# Editing a minibinder against a Listeria metallo-endopeptidase

The target is an ImmA/IrrE family metallo-endopeptidase from Listeria, or possibly one domain of it. Its binding site combines strands bearing hydrophobic side chains with charged loops and neighbouring helices.

Target sequence: MYNLDEMVARIYKELEIEAGKIYMHTICAKLNIILRVCEEESSHMVYRGTYYIIVDSRNSPQAQTFDFAHELAHFLLHDGNQRKSSRVYIEYQERQANNFAERFLVPMFLLRQLELPNDRADAAYLVEKTFKVDAELAKKRLALYERQLYEEYKNRYAW

Starting minibinder, 72 residues: MDLMDTLVDLVSEIRKSFAEYRKENAELAARVSIYEIFEAFGAENLAALFEKFGLPGPPSDFTVNLGLSRKQ

Predicted complex (target, then binder):
Amino acid sequence: MYNLDEMVARIYKELEIEAGKIYMHTICAKLNIILRVCEEESSHMVYRGTYYIIVDSRNSPQAQTFDFAHELAHFLLHDGNQRKSSRVYIEYQERQANNFAERFLVPMFLLRQLELPNDRADAAYLVEKTFKVDAELAKKRLALYERQLYEEYKNRYAW
Amino acid sequence: MDLMDTLVDLVSEIRKSFAEYRKENAELAARVSIYEIFEAFGAENLAALFEKFGLPGPPSDFTVNLGLSRKQ
Repeated sequence: MYNLDEMVARIYKELEIEAGKIYMHTICAKLNIILRVCEEESSHMVYRGTYYIIVDSRNSPQAQTFDFAHELAHFLLHDGNQRKSSRVYIEYQERQANNFAERFLVPMFLLRQLELPNDRADAAYLVEKTFKVDAELAKKRLALYERQLYEEYKNRYAW
Repeated sequence: MDLMDTLVDLVSEIRKSFAEYRKENAELAARVSIYEIFEAFGAENLAALFEKFGLPGPPSDFTVNLGLSRKQ
């Protein structure tokens, strides 16, 4: 069972990653992943025991960082058990990789450290600027965080 | 040409050849998922593609994810 928020927090600490500073080449060097940023659709490949990531250089910087996090998810979540990965439906694995990428780029443990303005548009903009992600992702992460805070508040005052 | 350059070219050619395979096998493509037709494509075509790029036949651990789920 994977707690993606705990996994992301652990990875940030181990790889010394800071908010909005997803340095793809540095991360790959630390993980022994071979990275190529070039004019080819983003993907990953395993060849003779080595993991390769291609990031499409034609996309925006935000899209490139998301693509990277998506492919990194496959390395982190599916690398430890080849047989288990082959038994899991491909679409499930892709949803899991997207869920990881969103949490990796806008981690819950870092959202909790932000002093968010009351105005929702201002809060979303702060998330966007802090983590250097597009507006859609920033809004999605903020909404999920707000939902989690409400659940924590509700549990504290449960009848 | 280093190995990574060769692998990038291989991935590009796999993508092109798969698109042609889907066209040539449209009845199968209509009946099965895109992942099932990619598996069929791979069984028929990957060895020849590896040979084209001067690589030994595909190793047992070879996998490639073409990002098919990112497309609408």

The binder's first helix lies across target Met45, Tyr47, Tyr52 and Ile54, while a short binder strand pairs with the backbone of target His44 and Val46. Every structure and binding effect described here is predicted by computation, not measured. Each step edits the working design, meaning the best binder so far. Edited residues always belong to the binder.

## Step 1: Val8 to Lys, Arg15 to Met

In the first helix, Val8 rests on target Ile54, and Arg15 forms salt bridges with target Glu40 and Glu41. The edits are predicted to diminish binding sharply. No reliable bound arrangement emerges, plausibly because they put charge against a hydrophobic patch and remove it from an acidic one.

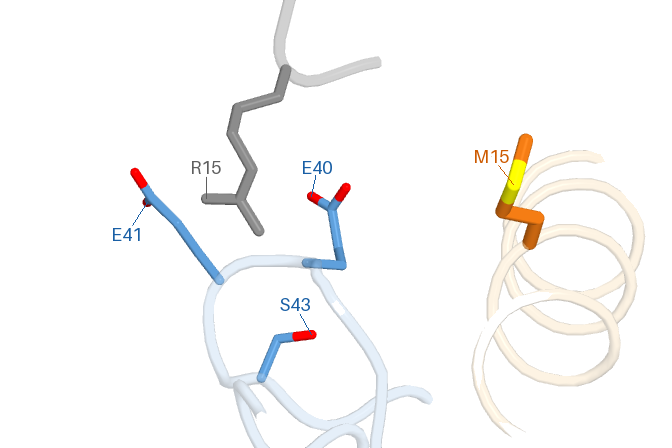
Arg15 to Met, overlaid on the earlier pose, with the old side chain gray, the new one orange, and target Glu40, Glu41 and Ser43 blue. Dashes in these pictures mark polar contacts in a single prediction; the text follows the consensus of the predictions, so the two can differ.

## Step 2: Leu7 to Thr, Pro59 to Ala, Val64 to Thr

Leu7 nestles among target Met45, Tyr47 and Tyr52, loop residue Pro59 meets target Tyr47 and Arg48, and strand residue Val64 grazes target His44 and Met45. This is a much poorer predicted binder, with no dependable placement. Smaller or more polar side chains probably give up hydrophobic packing.

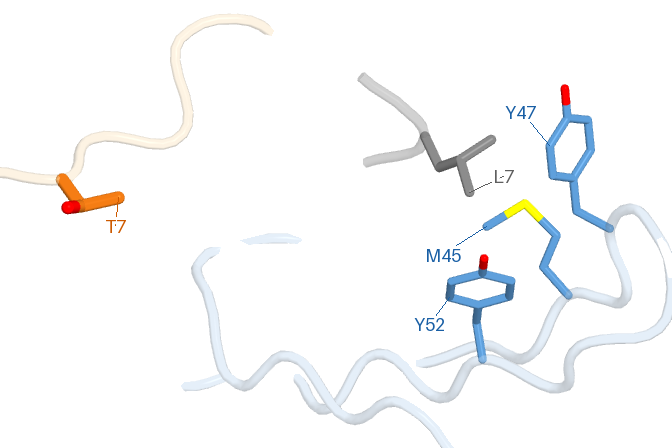
Leu7 to Thr, overlaid on the earlier pose beside target Met45, Tyr47 and Tyr52.

## Step 3: Pro56 to Trp, Phe62 to Tyr, Asn65 to Leu

In the loop, Pro56 skims target Tyr47 and Phe62 covers target Met45 and Tyr47. In the strand, Asn65 hydrogen-bonds to target Glu94 and the His44 backbone. The variant is expected to be a weaker binder. Trp56 and Tyr62 gain hydrogen bonds to target Tyr47 and Arg83 respectively, but Leu65 loses both of asparagine's bonds, which may outweigh those gains.

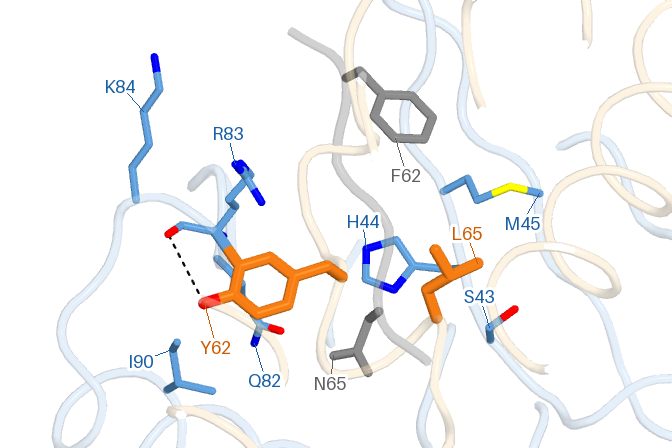
Asn65 to Leu and Phe62 to Tyr, with target Ser43, His44, Met45 and Arg83.

## Step 4: Leu3 to Phe, Arg15 to Glu, Gly67 to Lys

Leu3 leans on target Tyr47, Arg15 pairs with target Glu40 and Glu41, and loop residue Gly67 brushes target Ser42. Predicted binding diminishes greatly, and the binder cannot be placed with confidence. Repulsion between Glu15 and the target's glutamates is a likely contributor.

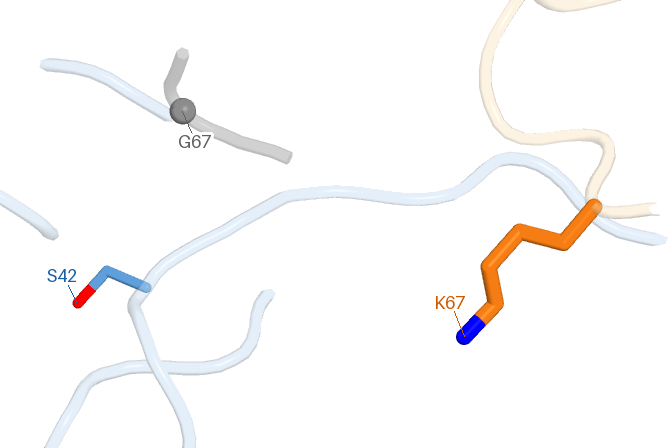
Gly67 to Lys, overlaid on the earlier pose near target Ser42.

## Step 5: Leu55 to Tyr, Phe62 to Val, Asn65 to Arg

Loop residue Leu55 just reaches target Tyr47, Phe62 lies against target Met45 and Tyr47, and Asn65 bonds to target His44 and Glu94. A far weaker binder is expected. Its contacts are uncertain, but valine may cover too little surface, and arginine may be too long for asparagine's place.

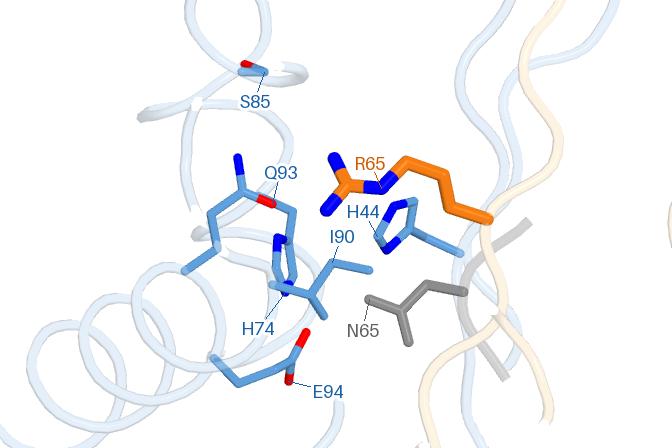
Asn65 to Arg, overlaid on the earlier pose near target His44, His74 and Glu94.

## Step 6: Ser12 to Lys, Tyr35 to Asp

Ser12 hydrogen-bonds to target Glu40, while Tyr35, in the third helix, sits on target Ile90. The result is a poorer predicted binder. Lys12 merely touches target Glu40, and Asp35 forms a salt bridge with target Arg83 and bonds to the nearby backbone. The binder shifts and its Asn65 loses target Glu94, so the new bonds may come at the expense of existing ones.

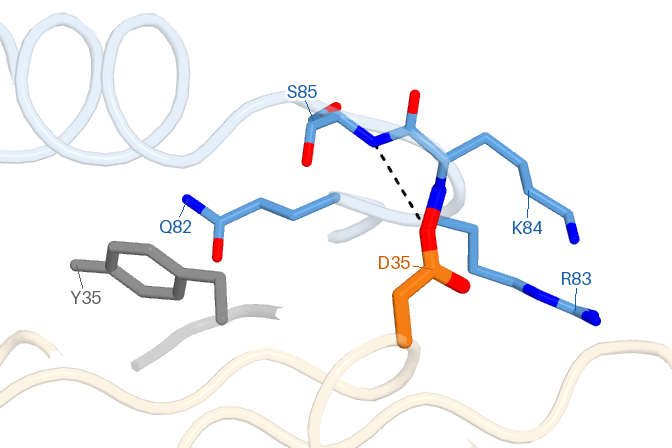
Tyr35 to Asp near target Arg83, Lys84 and Ser85, with the old binder overlaid on the new pose.

## Step 7: Val8 to Ile, Ser69 to Asp

Val8 contacts target Ile54, and Ser69, in the binder's tail, hydrogen-bonds to target Glu94. Together the edits are predicted to diminish binding. Ile8 additionally reaches target Arg36 and Glu40, but binder Met4 loses target Ile34 and binder Arg15 loses its Glu40 bridge. Extra bulk may nudge the helix, while Asp69 trades a hydrogen bond for contact between like charges.

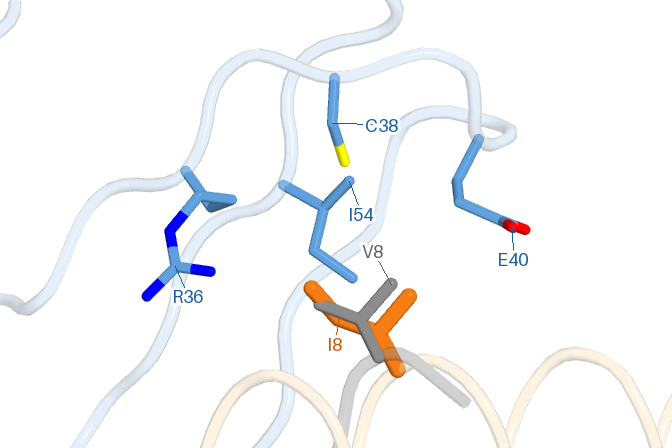
Val8 to Ile among target Arg36, Cys38, Glu40 and Ile54.

## Step 8: Ser12 to Asn, Leu66 to Phe, Ser69 to Asp

The serines bond to target Glu40 and Glu94 respectively, and Leu66 skirts target Glu41 through Ser43. This variant is expected to bind much more weakly. Asn12 touches target Glu40 without bonding, and neither Phe66 nor Asp69 holds a contact. Binder Arg15 also loses much of its grip on the acidic loop, which could account for part of the drop.

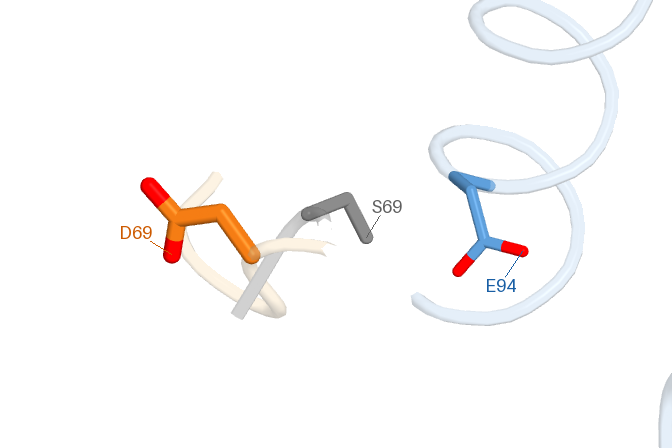
Ser69 to Asp, with target Glu94.

## Step 9: Ser12 to Glu, Thr63 to Asn

Ser12 bonds to target Glu40, and Thr63 pairs backbone to backbone with target Val46. The edits yield a far poorer predicted binder whose position is unresolved. Glu12 may repel target Glu40, and asparagine generally suits a strand less well than threonine.

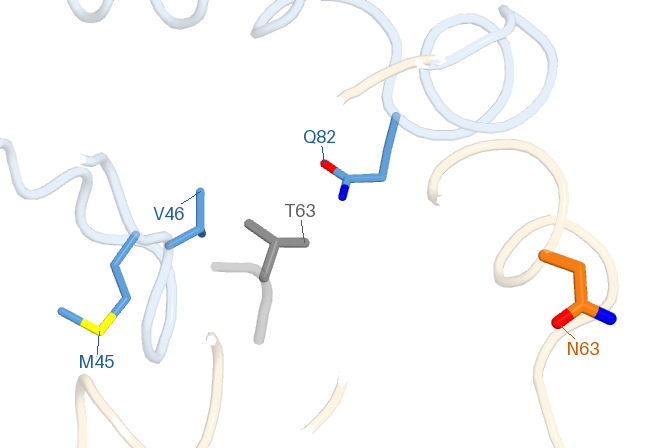
Thr63 to Asn, overlaid on the earlier pose beside target Met45, Val46 and Gln82.

## Step 10: Tyr35 to Asp, Asp61 to Glu

Tyr35 meets target Ile90, and loop residue Asp61 bonds to the backbone of target Arg48 and Gly49. Binding is predicted to diminish. Asp35 contacts target Arg83 instead, while Glu61 loses those backbone bonds, perhaps because it is too long.

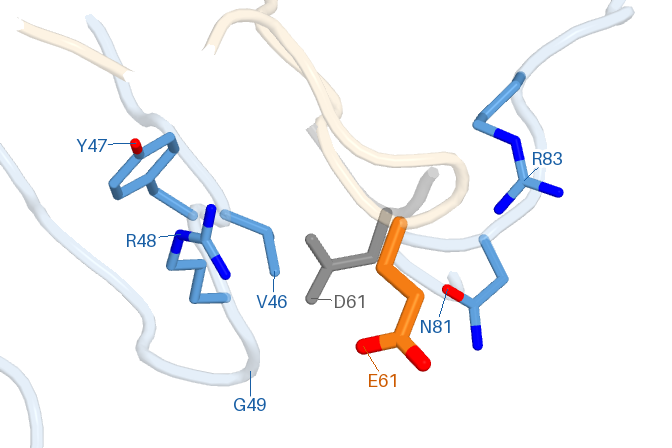
Asp61 to Glu near target Val46, Arg48 and Gly49.

## Step 11: Met4 to Tyr, Leu7 to Tyr, Arg15 to Lys

Met4 fits against target Ile34, Arg36 and Tyr52, Leu7 against target Met45, Tyr47 and Tyr52, and Arg15 against the target's acidic loop. The expected result is a much weaker binder, without a trustworthy pose. The rings may crowd the helix face, and lysine keeps arginine's charge but not its bonding geometry.

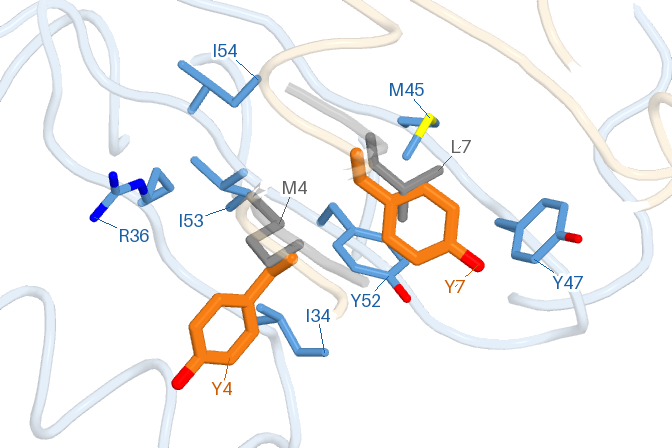
Leu7 to Tyr and Met4 to Tyr, with target Ile34, Met45, Tyr47 and Tyr52.

## Step 12: Leu7 to Ile, Leu55 to Trp

Leu7 sits in the target's hydrophobic patch, and Leu55 lies at its edge by target Tyr47. These edits are predicted to diminish binding severely, leaving no convincing complex. Isoleucine's branching or tryptophan's bulk could be responsible, suggesting that shape matters as well as hydrophobicity.

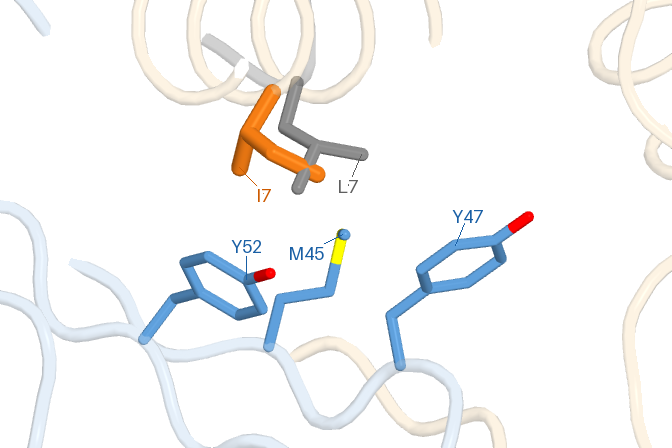
Leu7 to Ile beside target Met45, Tyr47 and Tyr52.

## Step 13: Ser33 to Asp, Glu39 to Asp

The working design is still the starting sequence, where neither loop residue Ser33 nor third-helix Glu39 has a lasting target contact. The pair is predicted to boost binding, and both edits are carried forward. Asp33 rests against target Arg87, and Asp39 grazes target Arg83 and Lys84. Negative charge near Arg87 may help, even though binder Ser12 and Ser69 lose their hydrogen bonds to the target.

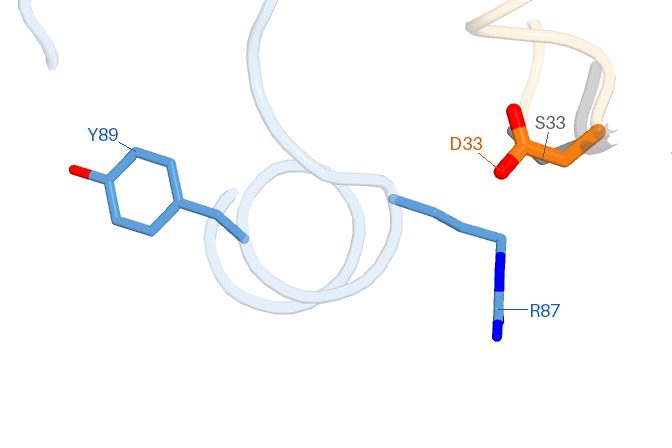
Ser33 to Asp, with target Arg87 and Tyr89.

## Step 14: Ser12 to Lys, Ala40 to Tyr

Ser12 now only brushes target Glu40, and third-helix Ala40 has no regular partner on the target. The variant is a poorer predicted binder than the new working design. Lys12 lies against target Glu40 without a salt bridge, and Tyr40 stays unengaged. Binder Thr63 loses a bond to target Val46, though the local contacts do not explain why.

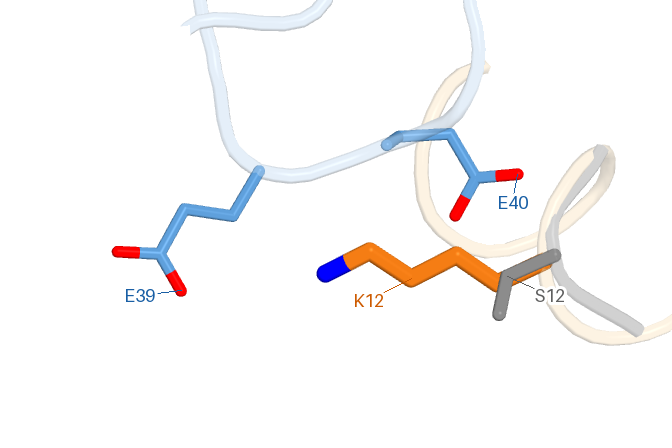
Ser12 to Lys near target Glu39 and Glu40.

## Step 15: Phe62 to Tyr, Lys71 to Asn

Phe62 rests on target Tyr47, and tail residue Lys71 lightly contacts target Glu41. Weaker binding is expected. Tyr62 keeps the ring contact, while Asn71 disengages. The cost may lie in the added hydroxyl or the loss of positive charge near the acidic loop.

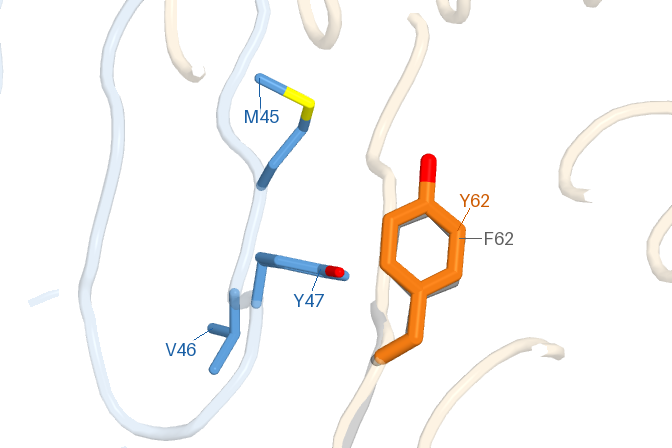
Phe62 to Tyr beside target Met45, Val46 and Tyr47.

## Step 16: Ile14 to Leu, Asp39 to Glu

First-helix Ile14 makes no persistent target contact, and Asp39 skims target Arg83 and Lys84. This is a much poorer predicted binder. Neither new residue engages the target, and binder Val11 loses target Ile54. These small differences do not readily explain so large a drop.

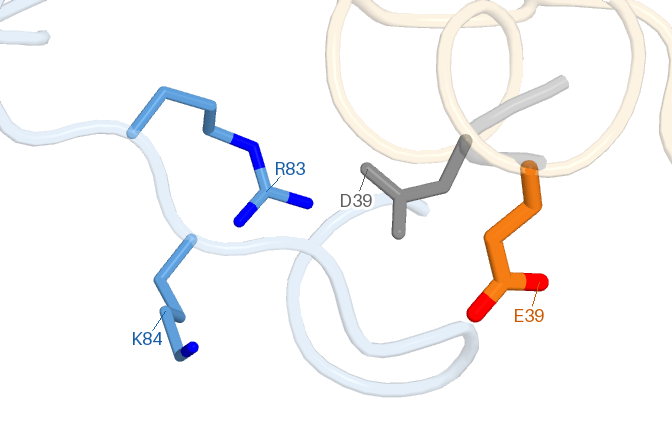
Asp39 to Glu, with target Arg83 and Lys84.

## Step 17: Met4 to Trp, Phe50 to Tyr, Pro59 to Met

Met4 contacts target Ile34, Arg36 and Tyr52, while third-helix Phe50 and loop residue Pro59 both press on target Tyr47. The edits are predicted to diminish binding greatly. Trp4 exchanges target Tyr52 for Leu35, Tyr50 scarcely reaches target Tyr47, and Met59 loses contact. Looser packing around the target's tyrosines is a plausible cause.

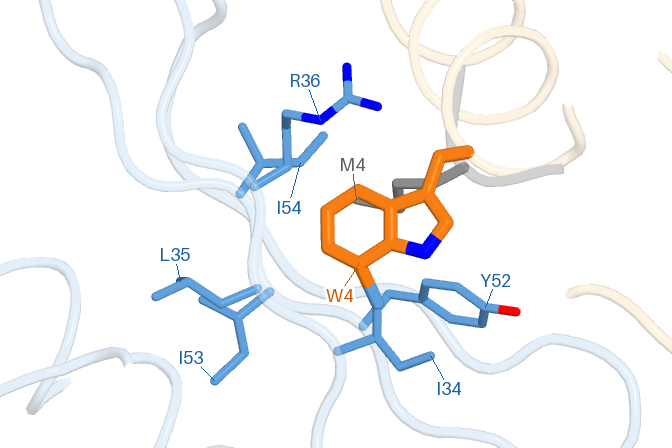
Met4 to Trp among target Ile34, Leu35, Arg36 and Tyr52.

## Step 18: Asn25 to His, Asp39 to Arg, Pro59 to Val

Loop residue Asn25 has no stable target contact, Asp39 grazes target Arg83 and Lys84, and Pro59 meets target Tyr47 and Arg48. The variant is expected to be a stronger binder and becomes the working design. His25 remains unengaged. Arg39 lies along target Arg83 and bonds to the backbone of target Ser85, while the Val59 backbone bonds to target Arg83. Binder Phe38 also gains target Arg83, and binder Leu55 and Pro56 engage target Tyr47. This closer fit may outweigh the bonds lost by binder Asp61, though no single edit can be credited.

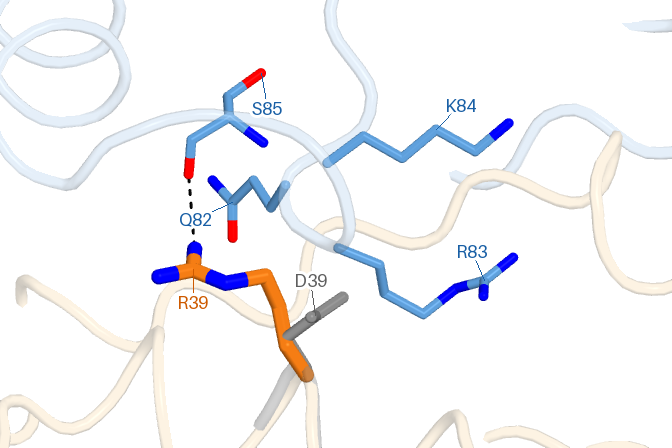
Asp39 to Arg beside target Gln82, Arg83, Lys84 and Ser85.

## The resulting design

The best design overall comes from step 18 and is a far better predicted binder than the start. Its net edits are Asn25 to His, Ser33 to Asp, Glu39 to Arg and Pro59 to Val.

Final sequence: MDLMDTLVDLVSEIRKSFAEYRKEHAELAARVDIYEIFRAFGAENLAALFEKFGLPGPVSDFTVNLGLSRKQ

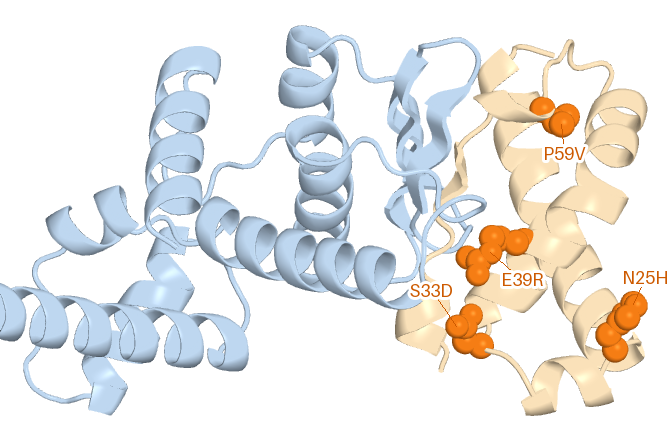
The whole final complex, with the target pale blue, the binder pale orange, and side chains that differ from the start as orange spheres.

## What this target wants from a binder

The predictions favor a helix with moderately sized hydrophobic side chains, binder Leu3, Met4, Leu7, Val8 and Val11, over target Met45, Tyr47, Tyr52 and Ile54. Charges flank this face: binder Asp2 and Asp5 meet target Arg36, and binder Arg15 meets target Glu40 and Glu41. Binder Phe50 and Phe62 supply nonpolar rings around target Tyr47. Binder Thr63 and Asn65 pair with the target's strand, and Asn65 also bonds to target Glu94.

The favored additions engage the target from Arg83 to Arg87, with Asp33, Tyr35 and Arg39 on the binder. Since arginine is accommodated beside this basic stretch, packing and backbone hydrogen bonds appear to matter alongside charge.

Because edits always come in groups, advice on single positions is an inference. The predictions argue against bulky rings or polar residues on the first helix's hydrophobic face, replacing binder Arg15, Tyr35 or Asn65, and placing acids beside target Glu40, Glu41 or Glu94.